The target is thioredoxin from Aliicoccus persicus: MRNELSTTEVSSIIQSKSRVIIFGFAPICMTCEISHRMLKIVQETLKFKFYSIDLNYHQEWVQQEQLMSVPVLLLIEDGKIIDRIYAFRDVSYLFEKLENFTVDEQN

The starting binder is a nanobody: QVQLQESGGGLVEAGGSLRLSCLGSGLISSLESVGWFRQAPGKEREFVASIYISGGSTNYADSVKGRFTISRDNAKNTVYLQMSSLKPEDTAVYYCAGLRLGSLLVWGQGTQVTVSS

Predicted structure:
């Protein structure tokens, strides 16, 4: 996993898109690697875009948004974090959490 | 809270060996993992090695595989980086970092390693 967004890119994307999904991780984190693999499996079916960021490069934002731990999956709507998923559980659970959030206007 | 202090850096000839220590002021057993990173002048900080505290599983950067060994001693609350067959390109400030369970990294202050040719 690589940090995909700079601090300004995170701010820009959150403000310019109605729904954004961010996967927050840190290096040397095995649970982050496992959670990322589960998220990639869900992505293959639900066909959504997400960004992976190394929260160590975003310490001010982490503090401002009160992000408590890694891994974290952030569901962002209209510039606001509406859900913080810390327990990834399994693929079925992630499908359930993401199914309605990833449906665009075409429903 | 865990604070980390590196030691054991210094000047060593190419082909030589050095052991770095990362001592915790709080229990290292409370961490998910501990890792070593290094930063040479004018370069980005790079991953060197890591160990998962509970299971003991280790990972290494390709550039150090077979030469460096990460290990831990819970009784001494210390993680070690044994460096062998040192090369001038191993010259860097070496940092210890700890990942608290479900948190962000805690960094040490760094220790200089200089490998002369």
């Amino acid at each position: 996993m690589r940090n995909e967004l700079s601090t300004t890119e995170v701010s820009s994307i959150i403000q310019s898109k109605s729904r954004v999904i961010i996967f927050g991780f840190a290096p040397i984190c095995m649970t982050c690697e496992i959670s990322h693999r589960m998220l990639k499996i869900v992505q293959e079916t639900l066909k959504f875009k997400f960004y992976s960021i190394d929260l160590n490069y975003h310490q001010e934002w982490v503090q401002q948004e009160q992000l408590m731990s890694v891994p974290v999956l952030l569901l962002i709507e209209d510039g606001k974090i509406i859900d913080r998923i810390y327990a990834f559980r399994d693929v079925s659970y992630l499908f359930e959490k993401l199914e309605n959030f990833t449906v665009d206007e075409q429903n | 809270q865990v604070q980390l202090q590196e030691s054991g850096g210094g000047l060593v000839e190419a082909g030589g060996s050095l052991r770095l220590s990362c001592l915790g002021s709080g229990l290292i057993s409370s961490l998910e993992s501990v890792g070593w990173f290094r930063q040479a002048p004018g370069k980005e900080r790079e991953f060197v090695a890591s160990i998962y505290i509970s299971g003991g599983s280790t990972n290494y950067a390709d550039s150090v595989k077979g030469r460096f060994t990460i290990s831990r001693d819970n009784a001494k609350n210390t993680v070690y980086l044994q460096m062998s067959s040192l090369k001038p390109e191993d010259t860097a400030v070496y940092y210890c970092a700890g990942l608290r369970l479900g948190s962000l990294l805690v960094w040490g202050q760094g220790t200089q390693v200089t490998v002369s040719s």

The site on the target combines loop residues Arg2, Ala26 to Met30 and Leu67 to Val70 with helix residues Leu55, Asn56, Tyr57 and Val62. Numbering runs sequentially along each chain, without an antibody scheme. All structures and binding effects here are computed predictions, not measurements. Each mutant is made from and compared with the template, the best design so far, which at first is the starting nanobody.

Q: What does Y52F do in CDR2?

A: Predicted affinity falls. The binder's Tyr52 packs on the target's Met30, and with phenylalanine the complex cannot be modelled reliably. Only a hydroxyl is removed, and the contacts do not show why it matters.

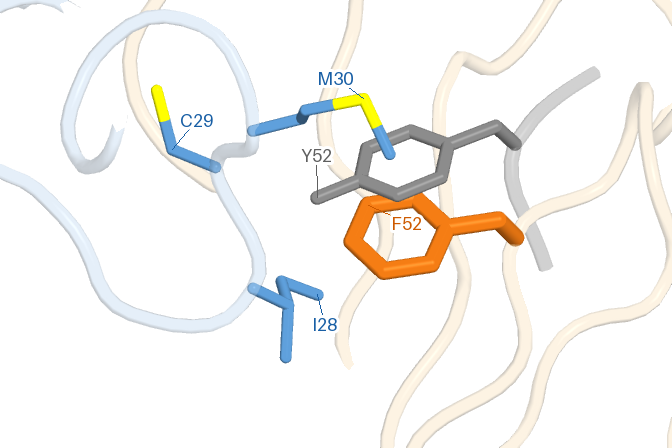
Y52F near the target's Ile28, Cys29 and Met30, with the old side chain gray, the new one orange and target residues blue. Each close-up shows one of several predicted models, with close polar atoms joined by dashes; a bond that most other predictions lack is treated as absent in the text.

Q: How does G102M in CDR3 fare?

A: This mutant has lower predicted affinity. The binder's Gly102 makes a backbone hydrogen bond to the target's Ser69, while methionine leaves the pose uncertain. A long side chain may be hard to accommodate at this point in the loop.

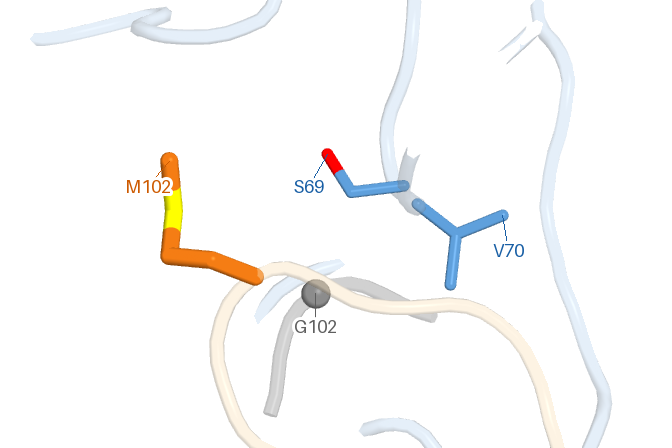
G102M beside the target's Ser69 and Val70.

Q: What follows from L105P, further along CDR3?

A: Predicted affinity rises, and the mutant becomes the template. The binder's Leu105 packs on the target's Pro27, Ile28 and Asn56, with a backbone hydrogen bond to Asn56. Proline packs on the target's Ala26 instead, and the binder's Leu104 gains the target's Met68. Meanwhile the binder's Phe47 and Ser50 lose their packing on the target's Ile28, and its Gly102 loses the bond to Ser69. Proline restricts the backbone, so a better loop shape may outweigh these losses.

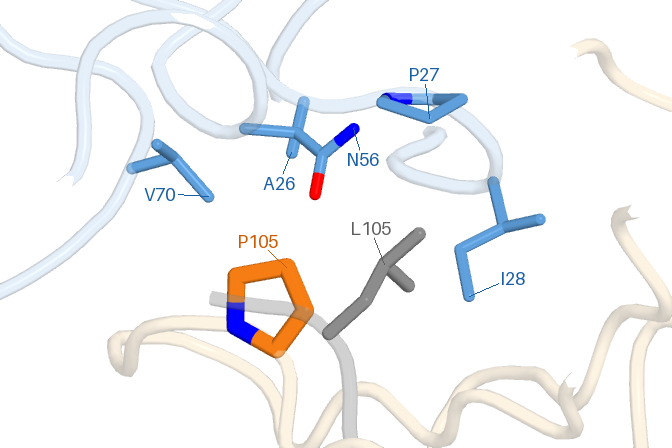
L105P among the target's Ala26, Pro27, Ile28, Asn56 and Val70.

Q: What happens with S33V in CDR1?

A: Predicted affinity falls sharply. The binder's Ser33 hydrogen-bonds to the backbone of the target's Ile28. Valine has no hydroxyl to do this, and no dependable pose emerges. This template may rely on that bond to position CDR1.

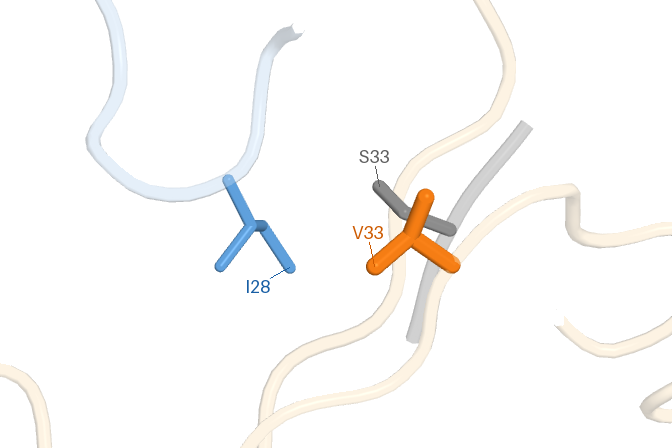
S33V next to the target's Ile28.

Q: What is the effect of S103D in CDR3?

A: There is a large fall in predicted affinity. The binder's Ser103 shares a main-chain hydrogen bond with the target's Val70, and the aspartate mutant cannot be placed with confidence. Even a bond between backbones can depend on the side chain, which must fit when the chains come that close.

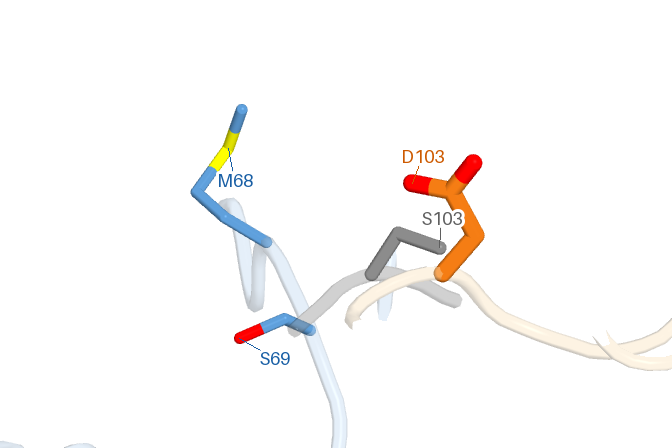
S103D beside the target's Met68 and Ser69.

Q: How does S33W compare with the template?

A: Its predicted affinity falls steeply, and its pose is unresolved. Tryptophan replaces the binder's hydroxyl that bonds to the target's Ile28 backbone with a large double ring, probably too bulky for the space.

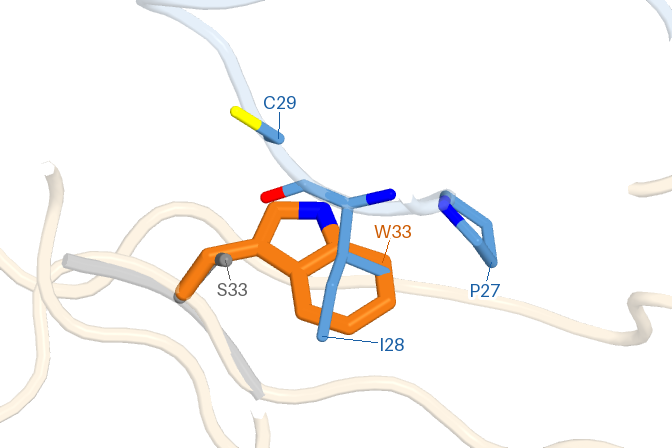
S33W, laid onto the earlier design's pose, near the target's Pro27, Ile28 and Cys29.

Q: What does S103R do?

A: Predicted affinity falls a long way. No reliable pose remains to show the backbone bond between the binder's residue 103 and the target's Val70. Since opposite charges both fare badly, the trouble may be added size, or any charge near this greasy target residue.

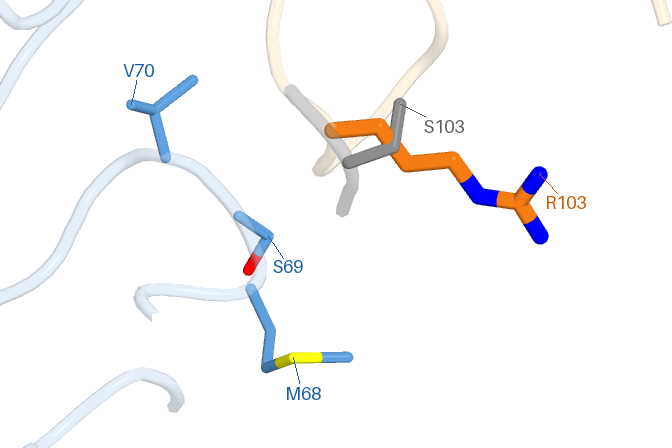
S103R beside the target's Met68, Ser69 and Val70.

Q: What comes of making L99H and G102N together in CDR3?

A: Predicted affinity rises, and both edits enter the template. The binder's Leu99 packs on the target's Ile28 and Cys29, and histidine keeps these while also reaching Val70. The binder's Gly102 only brushes the target's Ser69, and asparagine brushes Met68 as well. The binder's Pro105 gains packing on the target's Ile28 and Val70. Bridging the two target loops may help, but neither edit can be credited alone.

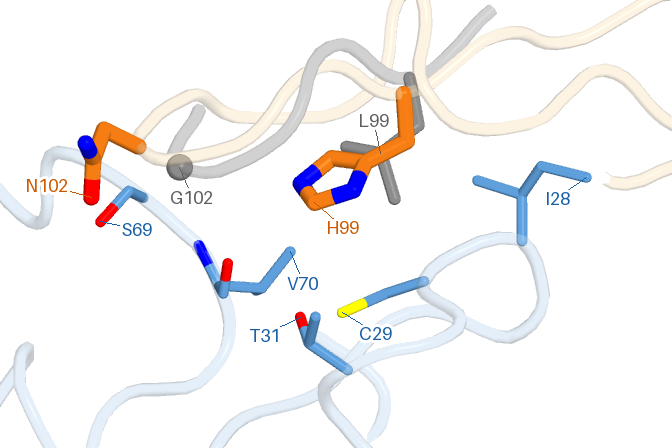
L99H and G102N with the target's Ile28, Cys29, Thr31, Ser69 and Val70.

Q: What does H99P bring?

A: It brings a steep fall in predicted affinity. The binder's His99 spans the target's Ile28, Cys29 and Val70, whereas proline gives no trustworthy pose. Proline probably lacks the reach, and may also bend CDR3 unfavorably.

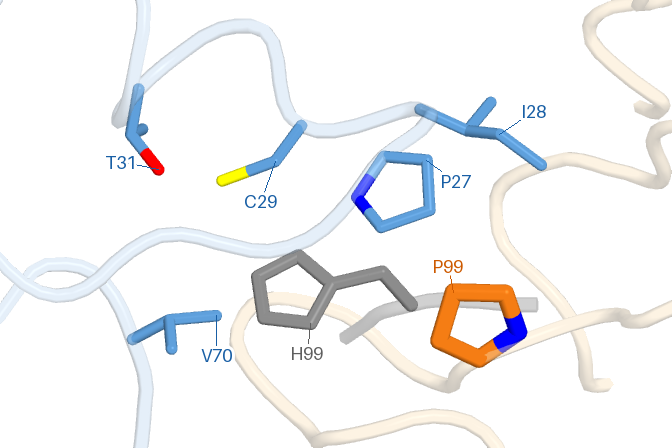
H99P near the target's Pro27, Ile28, Cys29, Thr31 and Val70.

Q: How does E32H in CDR1 turn out?

A: Predicted affinity falls heavily, and the binding mode becomes uncertain. The binder's Glu32, which bonds to the target's Met30 backbone in the starting design, only grazes the target's Thr31 in this template. So light a contact does not explain the loss.

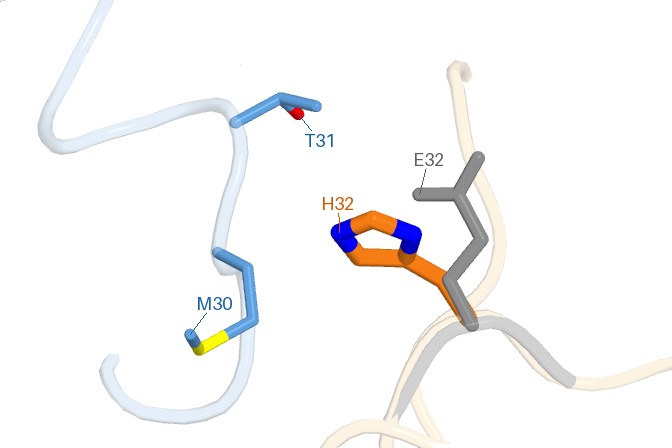
E32H, laid onto the earlier design's pose, beside the target's Met30 and Thr31.

Q: What happens with L104K in CDR3?

A: The fall in predicted affinity is large. The binder's Leu104 rests on the target's Met68 and Ser69, and lysine yields no convincing pose. A likely reason is the cost of drawing a charged group out of water onto a mostly nonpolar patch.

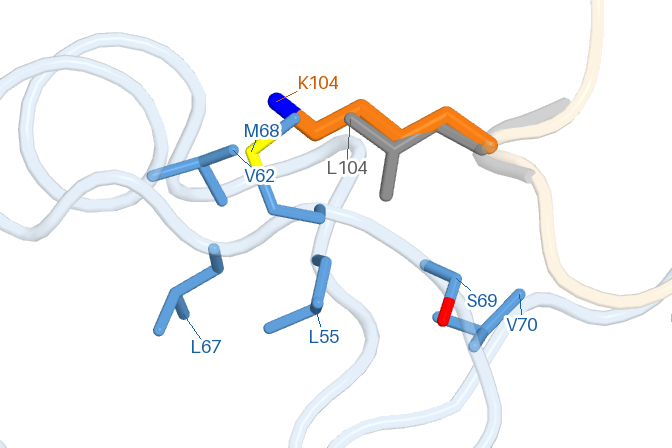
L104K, laid onto the earlier design's pose, among the target's Leu55, Val62 and Leu67 to Val70.

Q: What is the result of S50Y in CDR2?

A: Predicted affinity falls. The binder's Ser50 scarcely reaches the target's Ile28, while tyrosine packs on both Pro27 and Ile28. However, the binder's Pro105 loses the target's Val70. The ring may gain its own contacts by shifting CDR3 out of place.

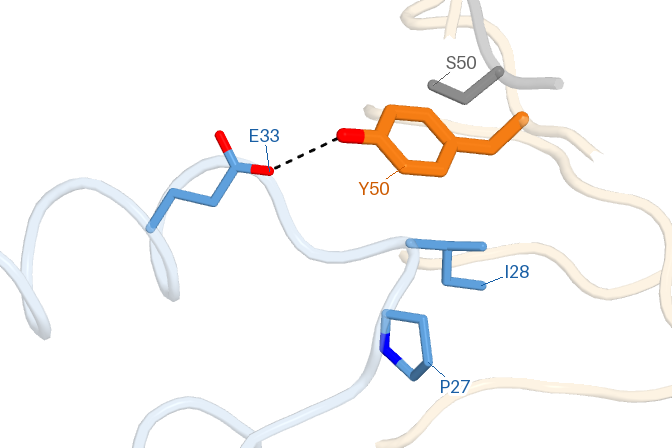
S50Y near the target's Pro27, Ile28 and Glu33.

Q: How do N102S and S103Y fare together?

A: Predicted affinity falls sharply. In the template, the binder's Asn102 skims the target's Met68 and Ser69, and its Ser103 bonds to the target's Val70 backbone. The mutant has no settled pose. Tyrosine fits the pattern of larger residues faring badly at 103, but the two effects cannot be separated.

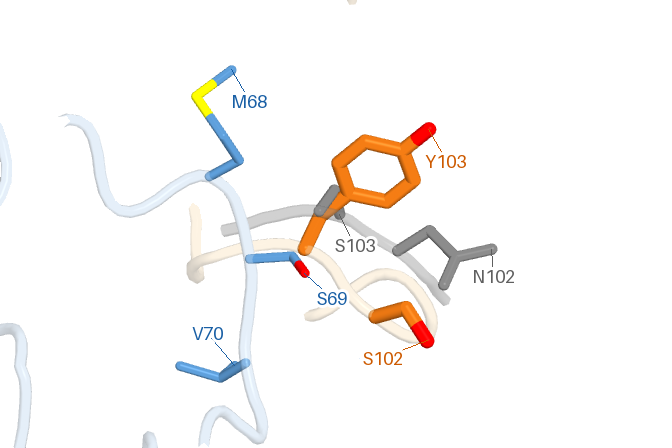
N102S and S103Y beside the target's Met68, Ser69 and Val70.

Q: What about V34I in CDR1 combined with L104Q?

A: The pair shows a large fall in predicted affinity, and its placement is unreliable. The binder's Val34 is in marginal contact with the target's Ile28, while its Leu104 packs on the target's Met68 and Ser69. Polar glutamine may suit that patch as poorly as lysine, though the larger isoleucine could also contribute.

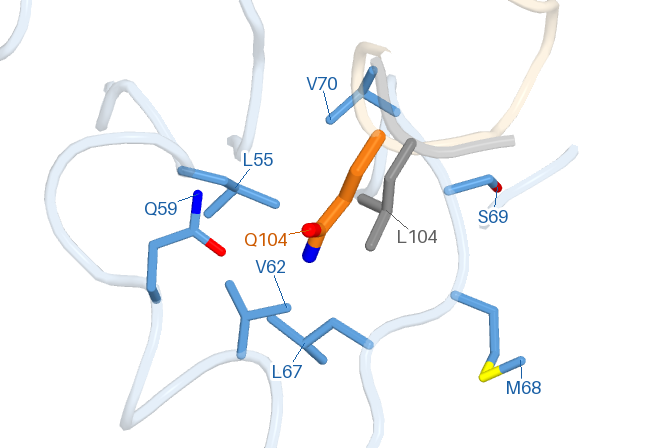
L104Q, laid onto the earlier design's pose, among the target's Leu55, Gln59, Val62 and Leu67 to Val70.

Q: What does L101P do in CDR3?

A: Predicted affinity rises, and the edit is carried forward. The binder's Leu101 grazes the target's Thr31, and proline has no lasting target contact, but the binder's Ser33 gains packing on the target's Met30. The benefit is probably indirect, perhaps from stiffening CDR3 in a useful shape.

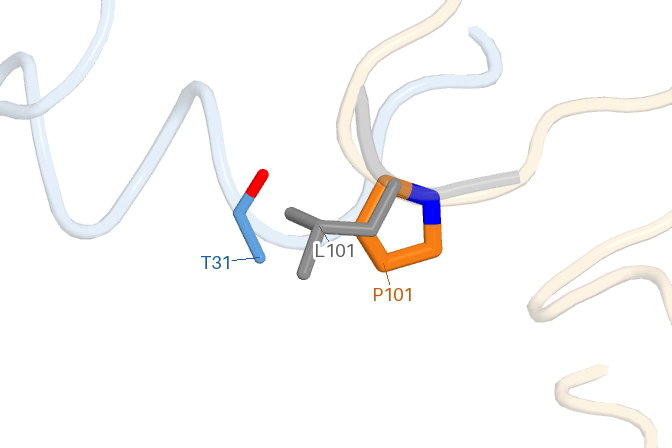
L101P near the target's Thr31.

Q: What follows from H99M?

A: Predicted affinity falls steeply. Methionine keeps histidine's packing on the target's Ile28 and Val70 but misses Cys29. The binder's Ser33 stops packing on the target's Ile28 and Met30, and its Pro105 leaves Ile28, although its Glu32 regains the bond to the Met30 backbone. A flexible chain may support the surrounding interface less well than a flat ring.

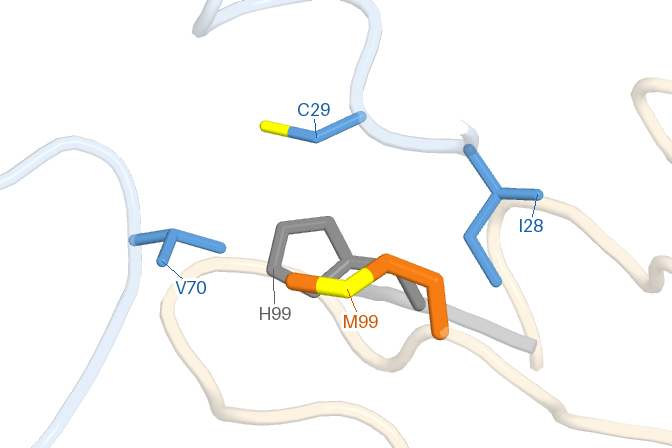
H99M with the target's Ile28, Cys29 and Val70.

Q: What happens when P105L restores the starting residue?

A: Predicted affinity falls. Leucine keeps proline's packing on the target's Ala26 and Ile28 but loses Val70. The binder's Phe47 and Ser50 return to the target's Ile28, and its Glu32 bonds to the Met30 backbone. Against this, the binder's Ser33 loses the target's Met30, and its Trp107 loses a hydrogen bond to the target's Asn56. Proline is thus favored in both templates, plausibly for the way it shapes CDR3.

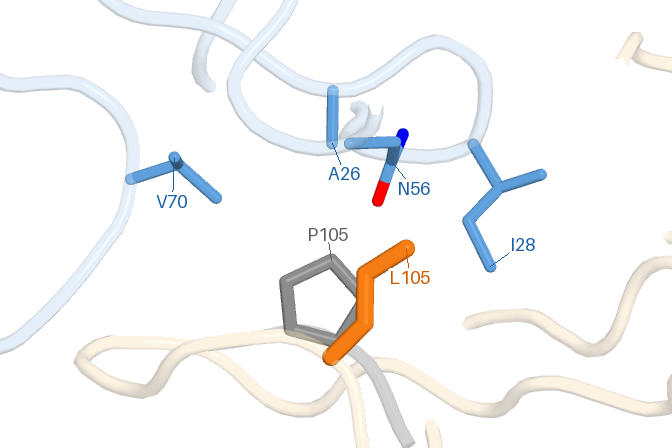
P105L among the target's Ala26, Ile28, Asn56 and Val70.

Q: What does S33V do in the present template?

A: Here predicted affinity rises, and the mutant becomes the template. Valine gives up serine's hydrogen bond to the target's Ile28 but keeps the packing on Ile28 and Met30. The binder's Leu104 gains the target's Val62, and its Trp107 gains the target's Pro27. The binder's Arg45 loses a backbone bond to the target's Tyr57, and its Pro105 leaves Ile28. Since this edit was first tried, L99H, G102N and L101P have been added, and residue 33 has come to lie against two nonpolar target side chains. That setting may explain why valine is now preferred.

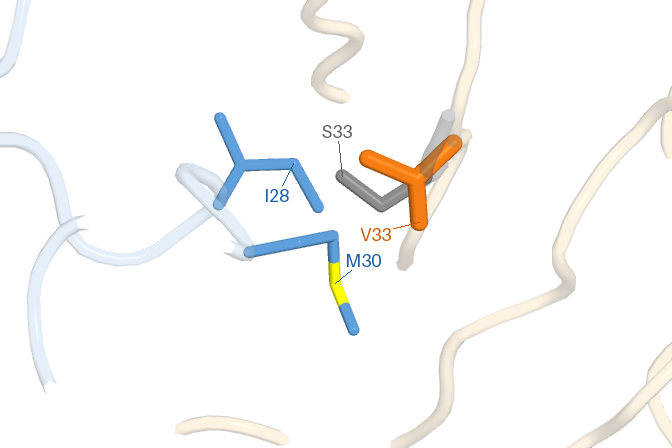
S33V against the target's Ile28 and Met30.

Q: How does G98W in CDR3 fare?

A: Predicted affinity falls a long way. Tryptophan, like the binder's Gly98, makes only faint contact with the target's Ile28, and the binder's Trp107 loses the target's Pro27. The added bulk probably disturbs the base of the loop while offering little packing in return.

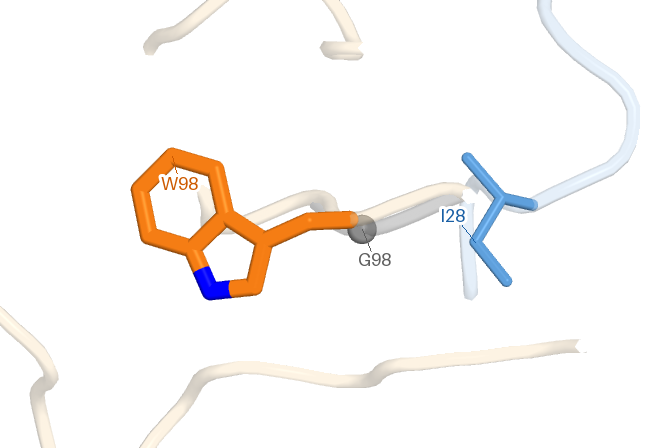
G98W near the target's Ile28.

The best design overall carries S33V, L99H, L101P, G102N and L105P. Its interface is confidently modelled, and its predicted affinity is far above that of the start.

Its sequence is: QVQLQESGGGLVEAGGSLRLSCLGSGLISSLEVVGWFRQAPGKEREFVASIYISGGSTNYADSVKGRFTISRDNAKNTVYLQMSSLKPEDTAVYYCAGHRPNSLPVWGQGTQVTVSS

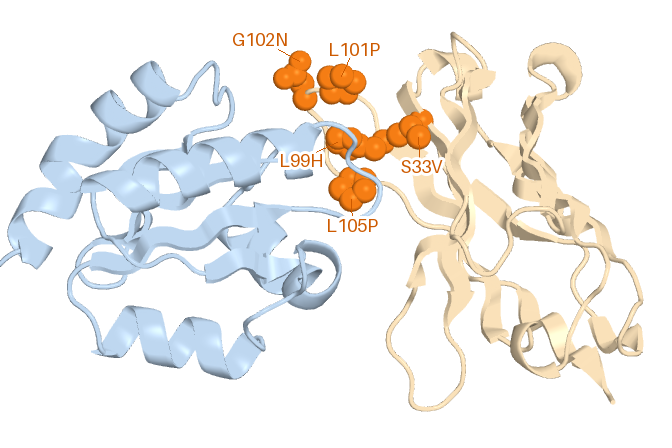
The final complex, with the target pale blue, the binder pale orange and side chains that differ from the start as orange spheres.

The predictions favor a binder that surrounds the target's Ile28 with well-fitted packing. The binder's Val33, Phe37, Ala97 and His99 all meet that residue. Histidine is preferred at 99, where it also reaches the target's Cys29 and Val70, and valine suits 33 only once the CDR3 edits are in place. Along the target's other loop, the predictions favor small serine at binder position 103, bonding through its backbone to Val70, and nonpolar leucine at 104, against Val62, Met68 and Ser69. Prolines are favored at binder positions 101 and 105, the latter touching the target's Ala26, while the binder's Trp107 covers the target's Pro27 and Asn56.

In the binder, the predictions argue against bulky rings at 33, 50 and 98, larger or charged residues at 103, lysine and possibly glutamine at 104, and proline or methionine at 99. They also favor keeping Glu32 and Tyr52 over the replacements tried. Throughout, a new contact is best judged alongside what the rest of the interface gives up for it.